# Designing a minibinder against a bacterial nitrogen regulatory IIA protein

The target is the nitrogen regulatory IIA component of the bacterial phosphotransferase system (PTS). The site is a largely helical surface, with adjoining loops and a strand, that mixes hydrophobic and charged side chains.

Target sequence: MIEQMLKPEYIINDVEIPSKTKEDAIKKISEICSEKQPLNEKELSKSFLKREKIDSTGFGNHIAIPHAKIKKLKSPMISIIRFKEEINWNSIDEKPVKVAIALVMPYSDEQNMHLKIISKFARNLVNEDFLNKLIKEKDSKKLYKYIIEKLGE

The starting design is an 80-residue minibinder: MLKKLLKKLKKKFKKIKKKYKKKKGGDKVIDEYIELAEEVLEVIEKELNKNGSNKKKIIKYIKLVLFIMKELVVYIFIKS

A model of the two together, with the target as the first chain:
């Protein structure tokens, strides 16, 4: 499941967001996702922002899990965005975000899949080694293999 | 104190479960999320009851259950 949604090329490093706002980070994440597969970038950005306006997707510990549903999507997608400089995300622990784990789901999904994926990531975000790898491992292929090893089980 | 916080978290979680049951119940994914929250709360309680409890581990699991409960509230009451 996660093996089908995450690819090494969906792990993007050193992303610059000059304003350091989550709104601009989400717009950039939507642009990046639209470069990886055909999708409506404006719809994706709007869907991410709609979720953020309800309550922050900041997990804490410098991680956010923004998630969105859009209508025309060929494949569900996980993108891991590592920012060059930290982003203000209004996380519960008030720490800025270094890594966004972005989930893009089709509307035809039963609304169940993204919650399962979020829970798999969330369970592992309490593991210090997993958290450190997400933040510090700059080799996208190594990070990809690590995540598949931990979450594919 | 972390024991008082755990008691508060359990109270809030009970309220969420009660509202879910009254409103709808029977959603597989919400049931799984509730089970996850129960597992996490149990881990926190067991760790708190240990001699020489690991405060850092407890705080990490508290953040996890707060995140889970936030998603439950959003999914059950706002987006559903």
């Amino acid at each position: 499941m996660i093996e089908q949604m995450l690819k090494p090329e969906y792990i993007i490093n050193d992303v610059e967001i000059p304003s350091k706002t989550k709104e601009d980070a989400i717009k950039k994440i939507s642009e990046i996702c639209s470069e990886k597969q055909p999708l409506n970038e404006k719809e994706l950005s709007k869907s991410f922002l709609k979720r953020e306006k309800i309550d922050s997707t900041g997990f804490g510990n410098h991680i956010a899990i923004p998630h969105a549903k859009i209508k025309k999507l060929k494949s569900p997608m996980i993108s891991i965005i590592r920012f060059k400089e930290e982003i203000n995300w209004n996380s519960i622990d008030e720490k800025p975000v270094k890594v966004a784990i972005a989930l893009v789901m089709p509307y035809s999904d039963e609304q169940n899949m993204h919650l399962k994926i979020i829970s798999k990531f969330a369970r592992n975000l309490v593991n210090e080694d997993f958290l450190n790898k997400l933040i510090k491992e700059k080799d996208s292929k190594k990070l990809y293999k690590y995540i598949i090893e931990k979450l594919g089980e | 104190m972390l024991k008082k916080l755990l008691k508060k978290l359990k109270k809030k979680f009970k309220k969420i479960k009660k509202k879910y049951k009254k409103k709808k119940g029977g959603d597989k994914v919400i049931d799984e999320y509730i089970e996850l929250a129960e597992e996490v709360l149990e881990v926190i309680e067991k760790e708190l009851n240990k001699n020489g409890s690991n405060k850092k581990k407890i705080i990490k699991y508290i953040k996890l259950v707060l995140f889970i409960m936030k998603e439950l509230v959003v999914y059950i009451f706002i987006k559903s």

The binder meets the site with its second and third helices. Its Leu64 and Phe67 lie against a hydrophobic patch around target Phe59, while its Glu39 and Glu71 pair with target Arg123 and Arg51, respectively.

All structures and binding effects here are computed and remain to be tested by experiment. Each candidate is made from, and compared with, the current lead, initially the starting design. Substitutions are always in the binder.

## Candidate 1

Phenylalanine in place of Leu64 gives a poorer predicted binder. The leucine, in helix 3, nestles against target Phe59, Ala122 and Val126. With phenylalanine the calculation finds no reliable binding arrangement, so the new contacts are unknown. The ring may be too bulky for this space.

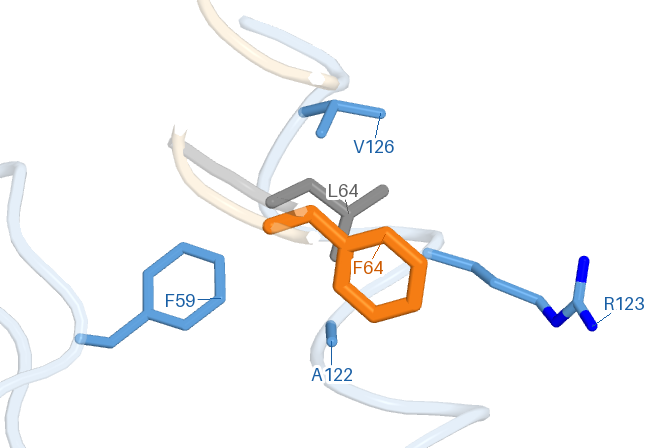
Phenylalanine (orange) in place of Leu64 (gray), with target Phe59, Ala122, Arg123 and Val126 in blue. The close-ups each come from a single predicted structure, whose polar contacts are dashed; some don't hold up in repeat predictions, and the text doesn't count them.

## Candidate 2

Phenylalanine in place of Leu36 brings a large predicted gain. From helix 2, the leucine only grazes target Ser119 and Arg123, whereas the ring rests against both and reaches Ala122. It probably fills space left open along the target helix. This design becomes the current lead.

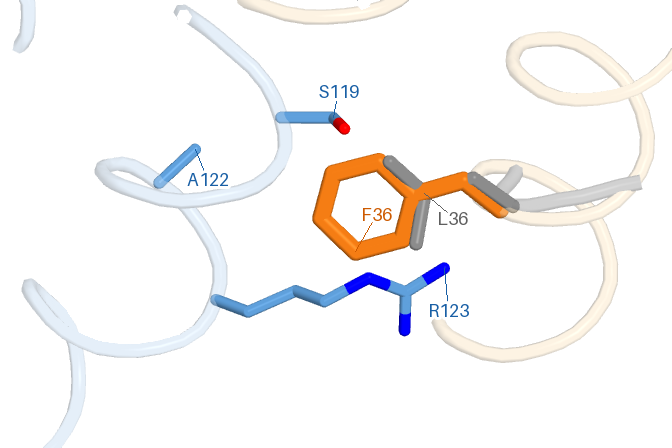
Phenylalanine in place of Leu36, beside target Ser119, Ala122 and Arg123.

## Candidate 3

Glutamine in place of Glu39 is disfavored by the calculation. The amide is similar in size but uncharged, and the salt bridge from helix 2 to target Arg123 dwindles to a faint contact. Binder Phe36 also loses target Ala122, and binder Tyr75 its hydrogen bond to target His67. The missing charge is a likely cause.

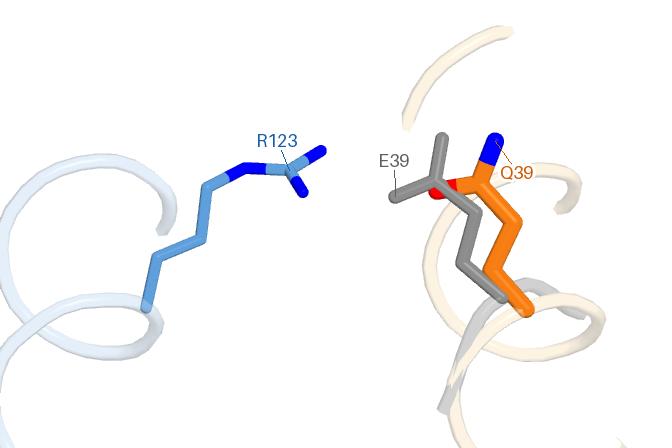
Glutamine in place of Glu39, near target Arg123.

## Candidate 4

With proline in place of Lys63 and leucine in place of Lys70, the design scores far below the current lead. Position 63 trades a salt bridge with target Asp93 for contact with Ile92. Leu70 still touches target Asp55 but cannot hydrogen-bond to the Ser56 backbone as lysine does. Proline may well distort helix 3, although the paired changes cannot be separated.

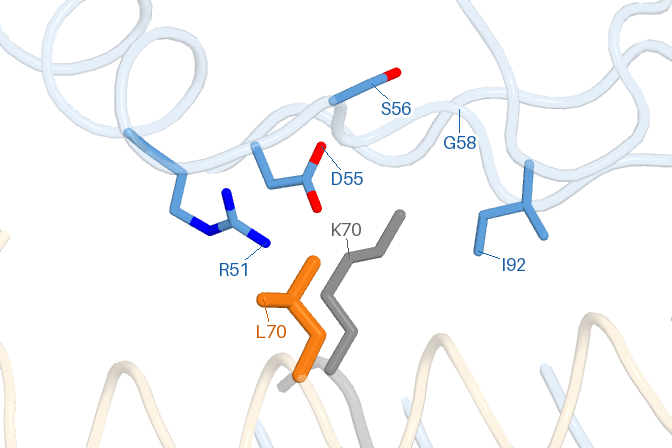
Leucine in place of Lys70, with target Arg51, Asp55, Ser56, Gly58 and Ile92.

## Candidate 5

Tyrosine in place of Glu71 causes a large predicted loss. The glutamate, in helix 3, forms a salt bridge with target Arg51 and a hydrogen bond with His67. Tyrosine instead bonds to the target's Ile65 backbone and presses against His67, Leu115 and Ile118, while binder Tyr75 loses contacts with target His67 and His114. The ring appears to crowd a polar site while leaving the arginine without its partner.

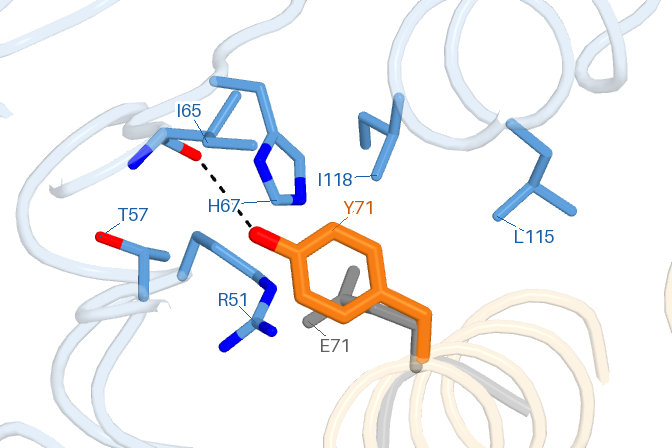
Tyrosine in place of Glu71, among target Arg51, Ile65, His67, Leu115 and Ile118.

## Candidate 6

Asparagine in place of Lys63, together with aspartate in place of Tyr75, is favored by the calculation. Asn63 touches target Ile92, giving up the salt bridge to Asp93 but also removing a positive charge near target Lys95. Farther along helix 3, Asp75 loses the tyrosine's contact with target His67 but keeps Leu115 and the hydrogen bond to His114. Binder Lys60 gains a bond to the backbone of target Val126.

Relief of repulsion could help, as could an acid near target Arg51, but neither substitution is tested alone. Both pass into the current lead.

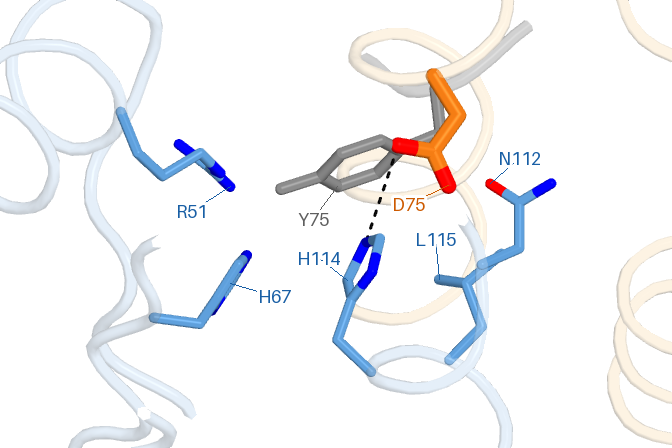
Aspartate in place of Tyr75, with target Arg51, His67, His114 and Leu115.

## Candidate 7

Isoleucine in place of Leu64 and aspartate in place of Glu71 make a much poorer predicted binder. Ile64 still meets target Phe59 and Val126, and Asp71 retains the links to target Arg51 and His67, so the contacts do not explain the loss. Isoleucine branches closer to the backbone and aspartate is shorter, and either might strain the fit of helix 3.

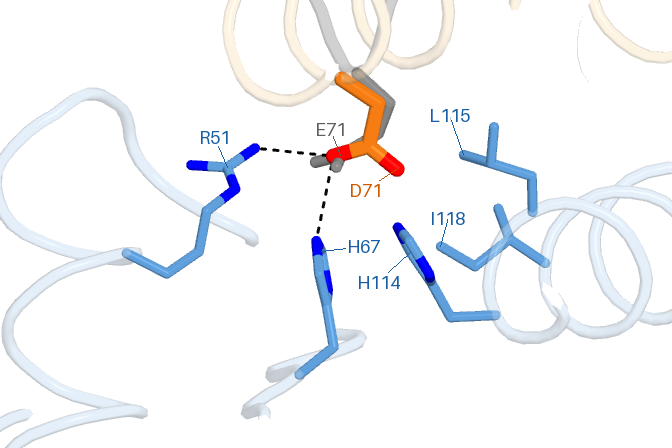
Aspartate in place of Glu71, with target Arg51 and His67 nearby.

## Candidate 8

Proline in place of Lys70, combined with leucine in place of Lys79, is strongly disfavored by the calculation. Pro70 hardly reaches target Asp55 and loses the bond to the Ser56 backbone. Near the end of helix 3, Leu79 merely brushes target Lys50, where lysine has no stable partner. Proline, which lacks the backbone NH a helix needs, is the likelier culprit.

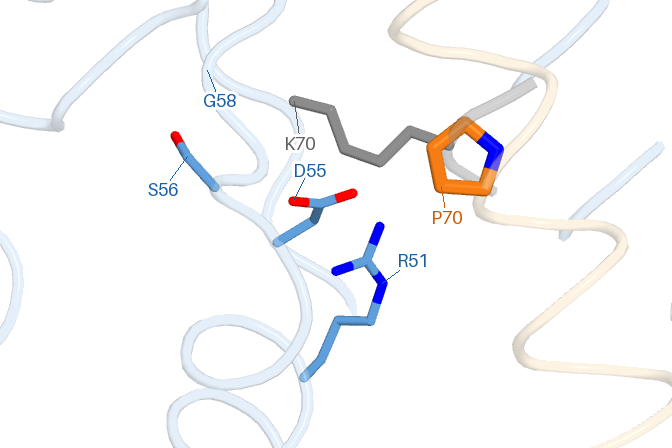
Proline in place of Lys70, facing target Asp55, Ser56 and Gly58.

## Candidate 9

With tyrosine in place of Phe36 and phenylalanine in place of Tyr61, the design is expected to be a weaker binder. Tyr36 keeps target Arg123 but loses Ser119 and Ala122, while position 61 in helix 3 touches target Val126 with either ring. The altered contacts suggest that the added hydroxyl at 36 fits poorly, though a role for Phe61 cannot be excluded.

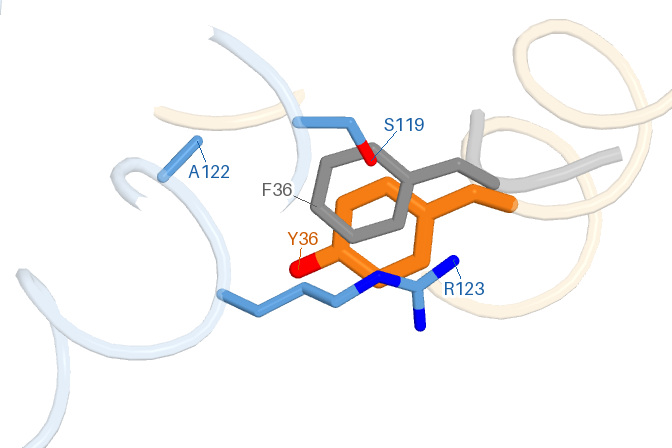
Tyrosine in place of Phe36, beside target Ser119, Ala122 and Arg123.

## Candidate 10

Aspartate in place of Leu66 and glutamate in place of Lys79 produce a predicted loss. Asp66 lies closer to target Ile92 than the leucine does, and Glu79, like the lysine, finds no lasting partner. Binder Ile30 loses target Asn112. Setting a charge against a hydrophobic side chain may be costly, as may aspartate's low preference for helices.

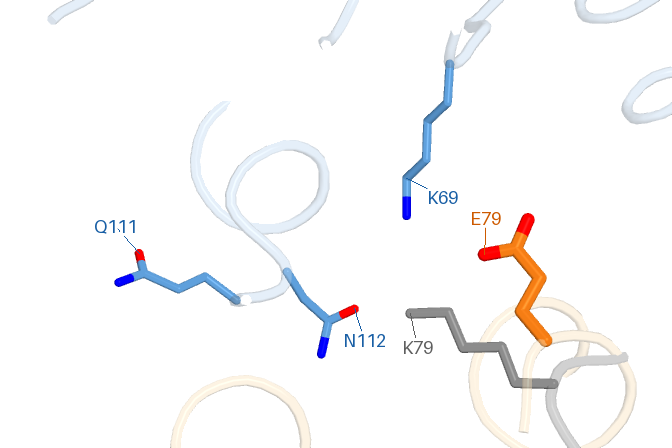
Glutamate in place of Lys79, with target Lys69, Gln111 and Asn112.

## Candidate 11

Glutamine in place of Glu71 scores below the current lead. The salt bridge to target Arg51 becomes a neutral hydrogen bond, and the bond to target His67 disappears. Binder Lys70 gains target Ile92, while binder Ile30 loses target Asn112. In this setting, the amide seems an incomplete replacement for the acid.

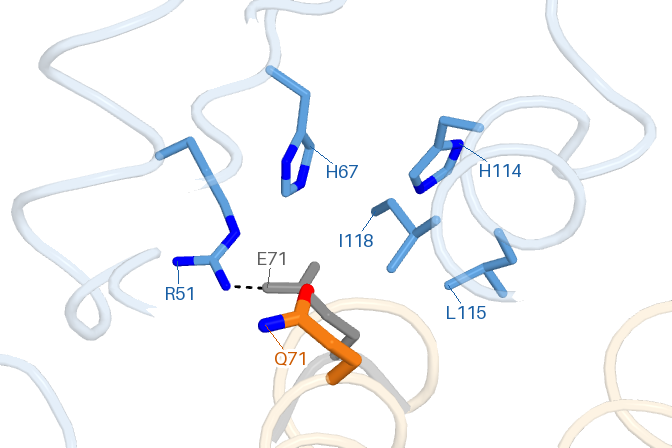
Glutamine in place of Glu71, with target Arg51 and His67 nearby.

## Candidate 12

Arginine in place of Lys60 yields a poorer predicted binder. The lysine, in helix 3, forms a salt bridge with target Glu128 and a hydrogen bond to the Val126 backbone. Arginine still leans on Val126 but makes neither polar link. Since the charge is unchanged, its broader tip probably has the wrong geometry.

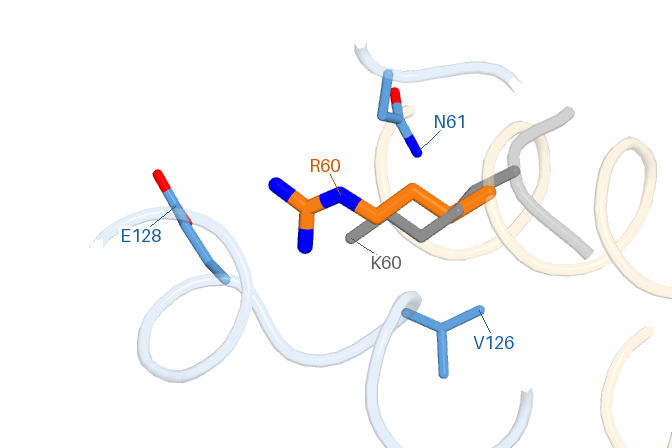
Arginine in place of Lys60, near target Asn61, Val126 and Glu128.

## Candidate 13

Valine in place of Phe36 and tyrosine in place of Glu71 give a large predicted loss. The small valine keeps target Arg123 but no longer reaches Ser119 or Ala122. Tyr71 again lodges against target His67, Leu115 and Ile118, touching Arg51 without a salt bridge. Given candidate 5, the tyrosine could explain much of the decline, so valine's share is uncertain.

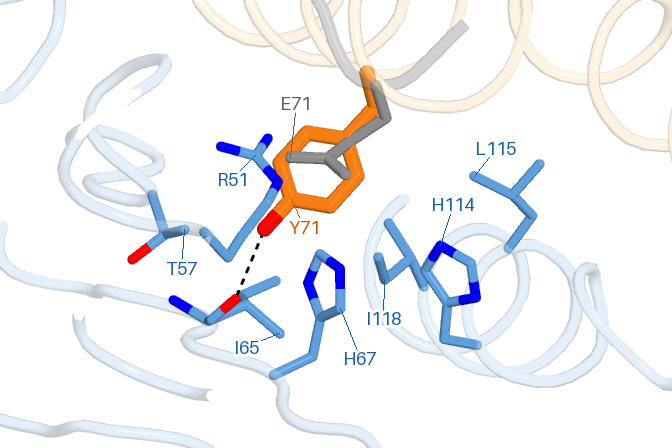
Tyrosine in place of Glu71, among target Arg51, His67, Leu115 and Ile118.

## Candidate 14

Phenylalanine in place of Tyr33, with histidine in place of Glu39, scores about level with the current lead. In helix 2, Phe33 keeps target Leu115 and Ser119 and adds Ile118, while His39 loses the salt bridge to target Arg123. Better hydrophobic contact may offset the lost charge pair, but that is untested. Neither substitution is kept.

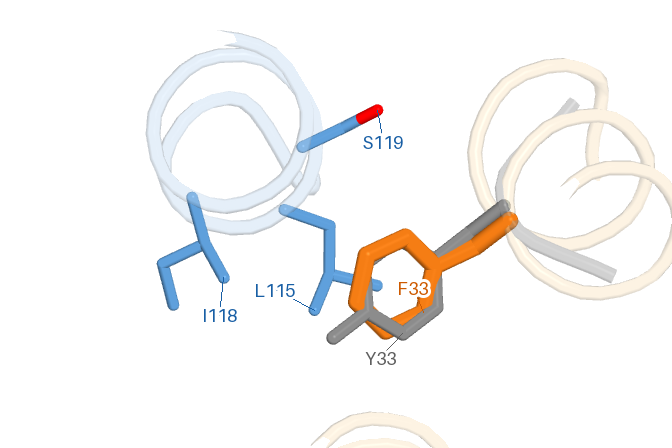
Phenylalanine in place of Tyr33, beside target Leu115, Ile118 and Ser119.

## Candidate 15

Valine in place of Lys70 and glutamine in place of Lys79 leave predicted binding essentially unchanged. Val70 stays against target Asp55 without bonding to the Ser56 backbone, and Gln79 only skims target Lys69. That backbone bond thus looks dispensable here, which supports suspecting proline in candidates 4 and 8. The current lead stands.

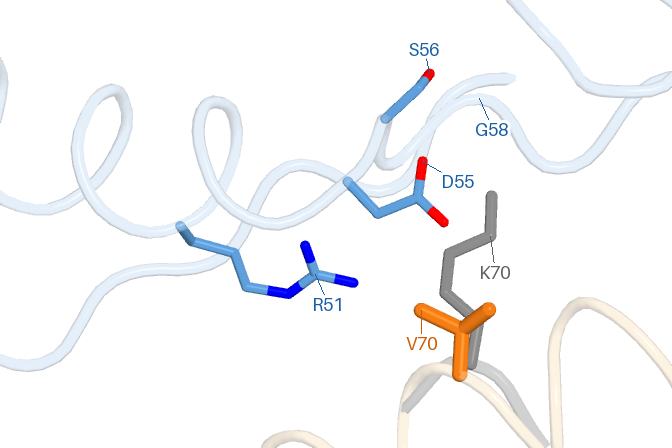
Valine in place of Lys70, facing target Asp55, Ser56 and Gly58.

## Candidate 16

Glutamine in place of both Glu71 and Lys79 gives a better predicted binder. As in candidate 11, Gln71 keeps only a hydrogen bond to target Arg51. Now, however, Gln79 settles against target Arg51 and Ile54, and binder Asp75 takes over the salt bridge to Arg51 and the hydrogen bond to target His67. Binder Lys70 also pairs with target Asp55, although binder Lys60 loses target Glu128 and Asp75 leaves target Leu115.

Gln71 alone is disfavored, and Gln79 brings no gain alongside Val70, so the benefit appears to depend on the combination, perhaps through this reorganization around the arginine. Both glutamines join the current lead.

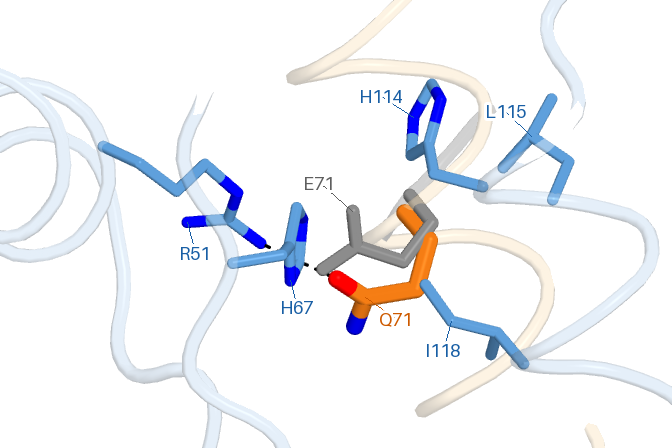
Glutamine in place of Glu71, with target Arg51, His67 and His114.

## Candidate 17

With methionine in place of Tyr33 and glutamine in place of Ser80, the design is expected to be a weaker binder. Met33 holds target Leu115 but loses Ser119, and the terminal residue 80 makes no steady contact in either form. The salt bridges from binder Lys70 and Asp75 also vanish, though that from Lys60 returns. A flexible chain probably covers this surface less well than a ring.

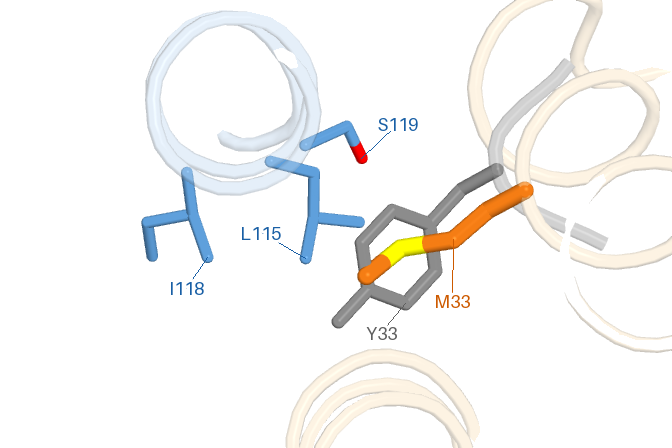
Methionine in place of Tyr33, beside target Leu115, Ile118 and Ser119.

## The resulting design

Candidate 16 is the best design overall. It carries Phe36, Asn63, Gln71, Asp75 and Gln79, scores far above the starting design, and has a confidently predicted interface.

Its sequence is: MLKKLLKKLKKKFKKIKKKYKKKKGGDKVIDEYIEFAEEVLEVIEKELNKNGSNKKKIIKYINLVLFIMKQLVVDIFIQS

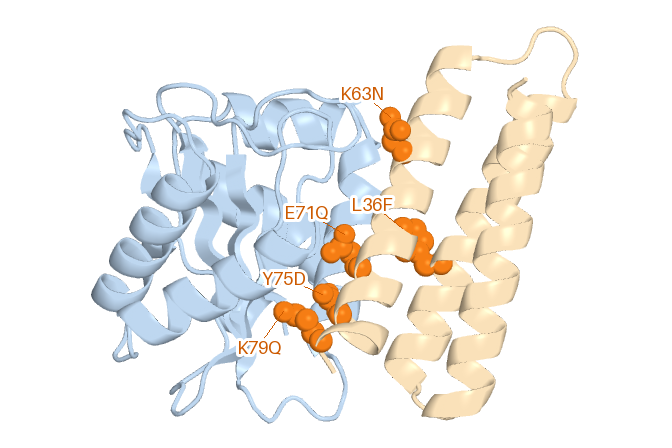
The final complex, with the target pale blue, the binder pale orange and the side chains that differ from the start as orange spheres.

## What this target wants from a binder

The predictions favor closely fitted hydrophobic contacts at the center. Binder Phe36 covers target Ser119, Ala122 and Arg123 and provides the clearest single gain. Binder Leu64 and Phe67 lie against target Phe59, though Phe67 is never varied. An aromatic ring at binder position 33 suits target Leu115 and Ser119.

Around target Arg51 and His67, the calculation favors an acid supported by polar neighbors: either binder Glu71 or, better, Asp75 flanked by Gln71 and Gln79. At the edges it prefers lysine to arginine at binder position 60, and glutamate to glutamine at 39. Asn63 is favored in company with Asp75, and position 70 tolerates valine alongside Gln79.

The predictions argue against proline within helix 3, phenylalanine at 64 and tyrosine at 71. Designs with tyrosine or valine at 36, aspartate at 66, or Ile64 with Asp71 also fare worse, although paired substitutions leave the individual causes uncertain.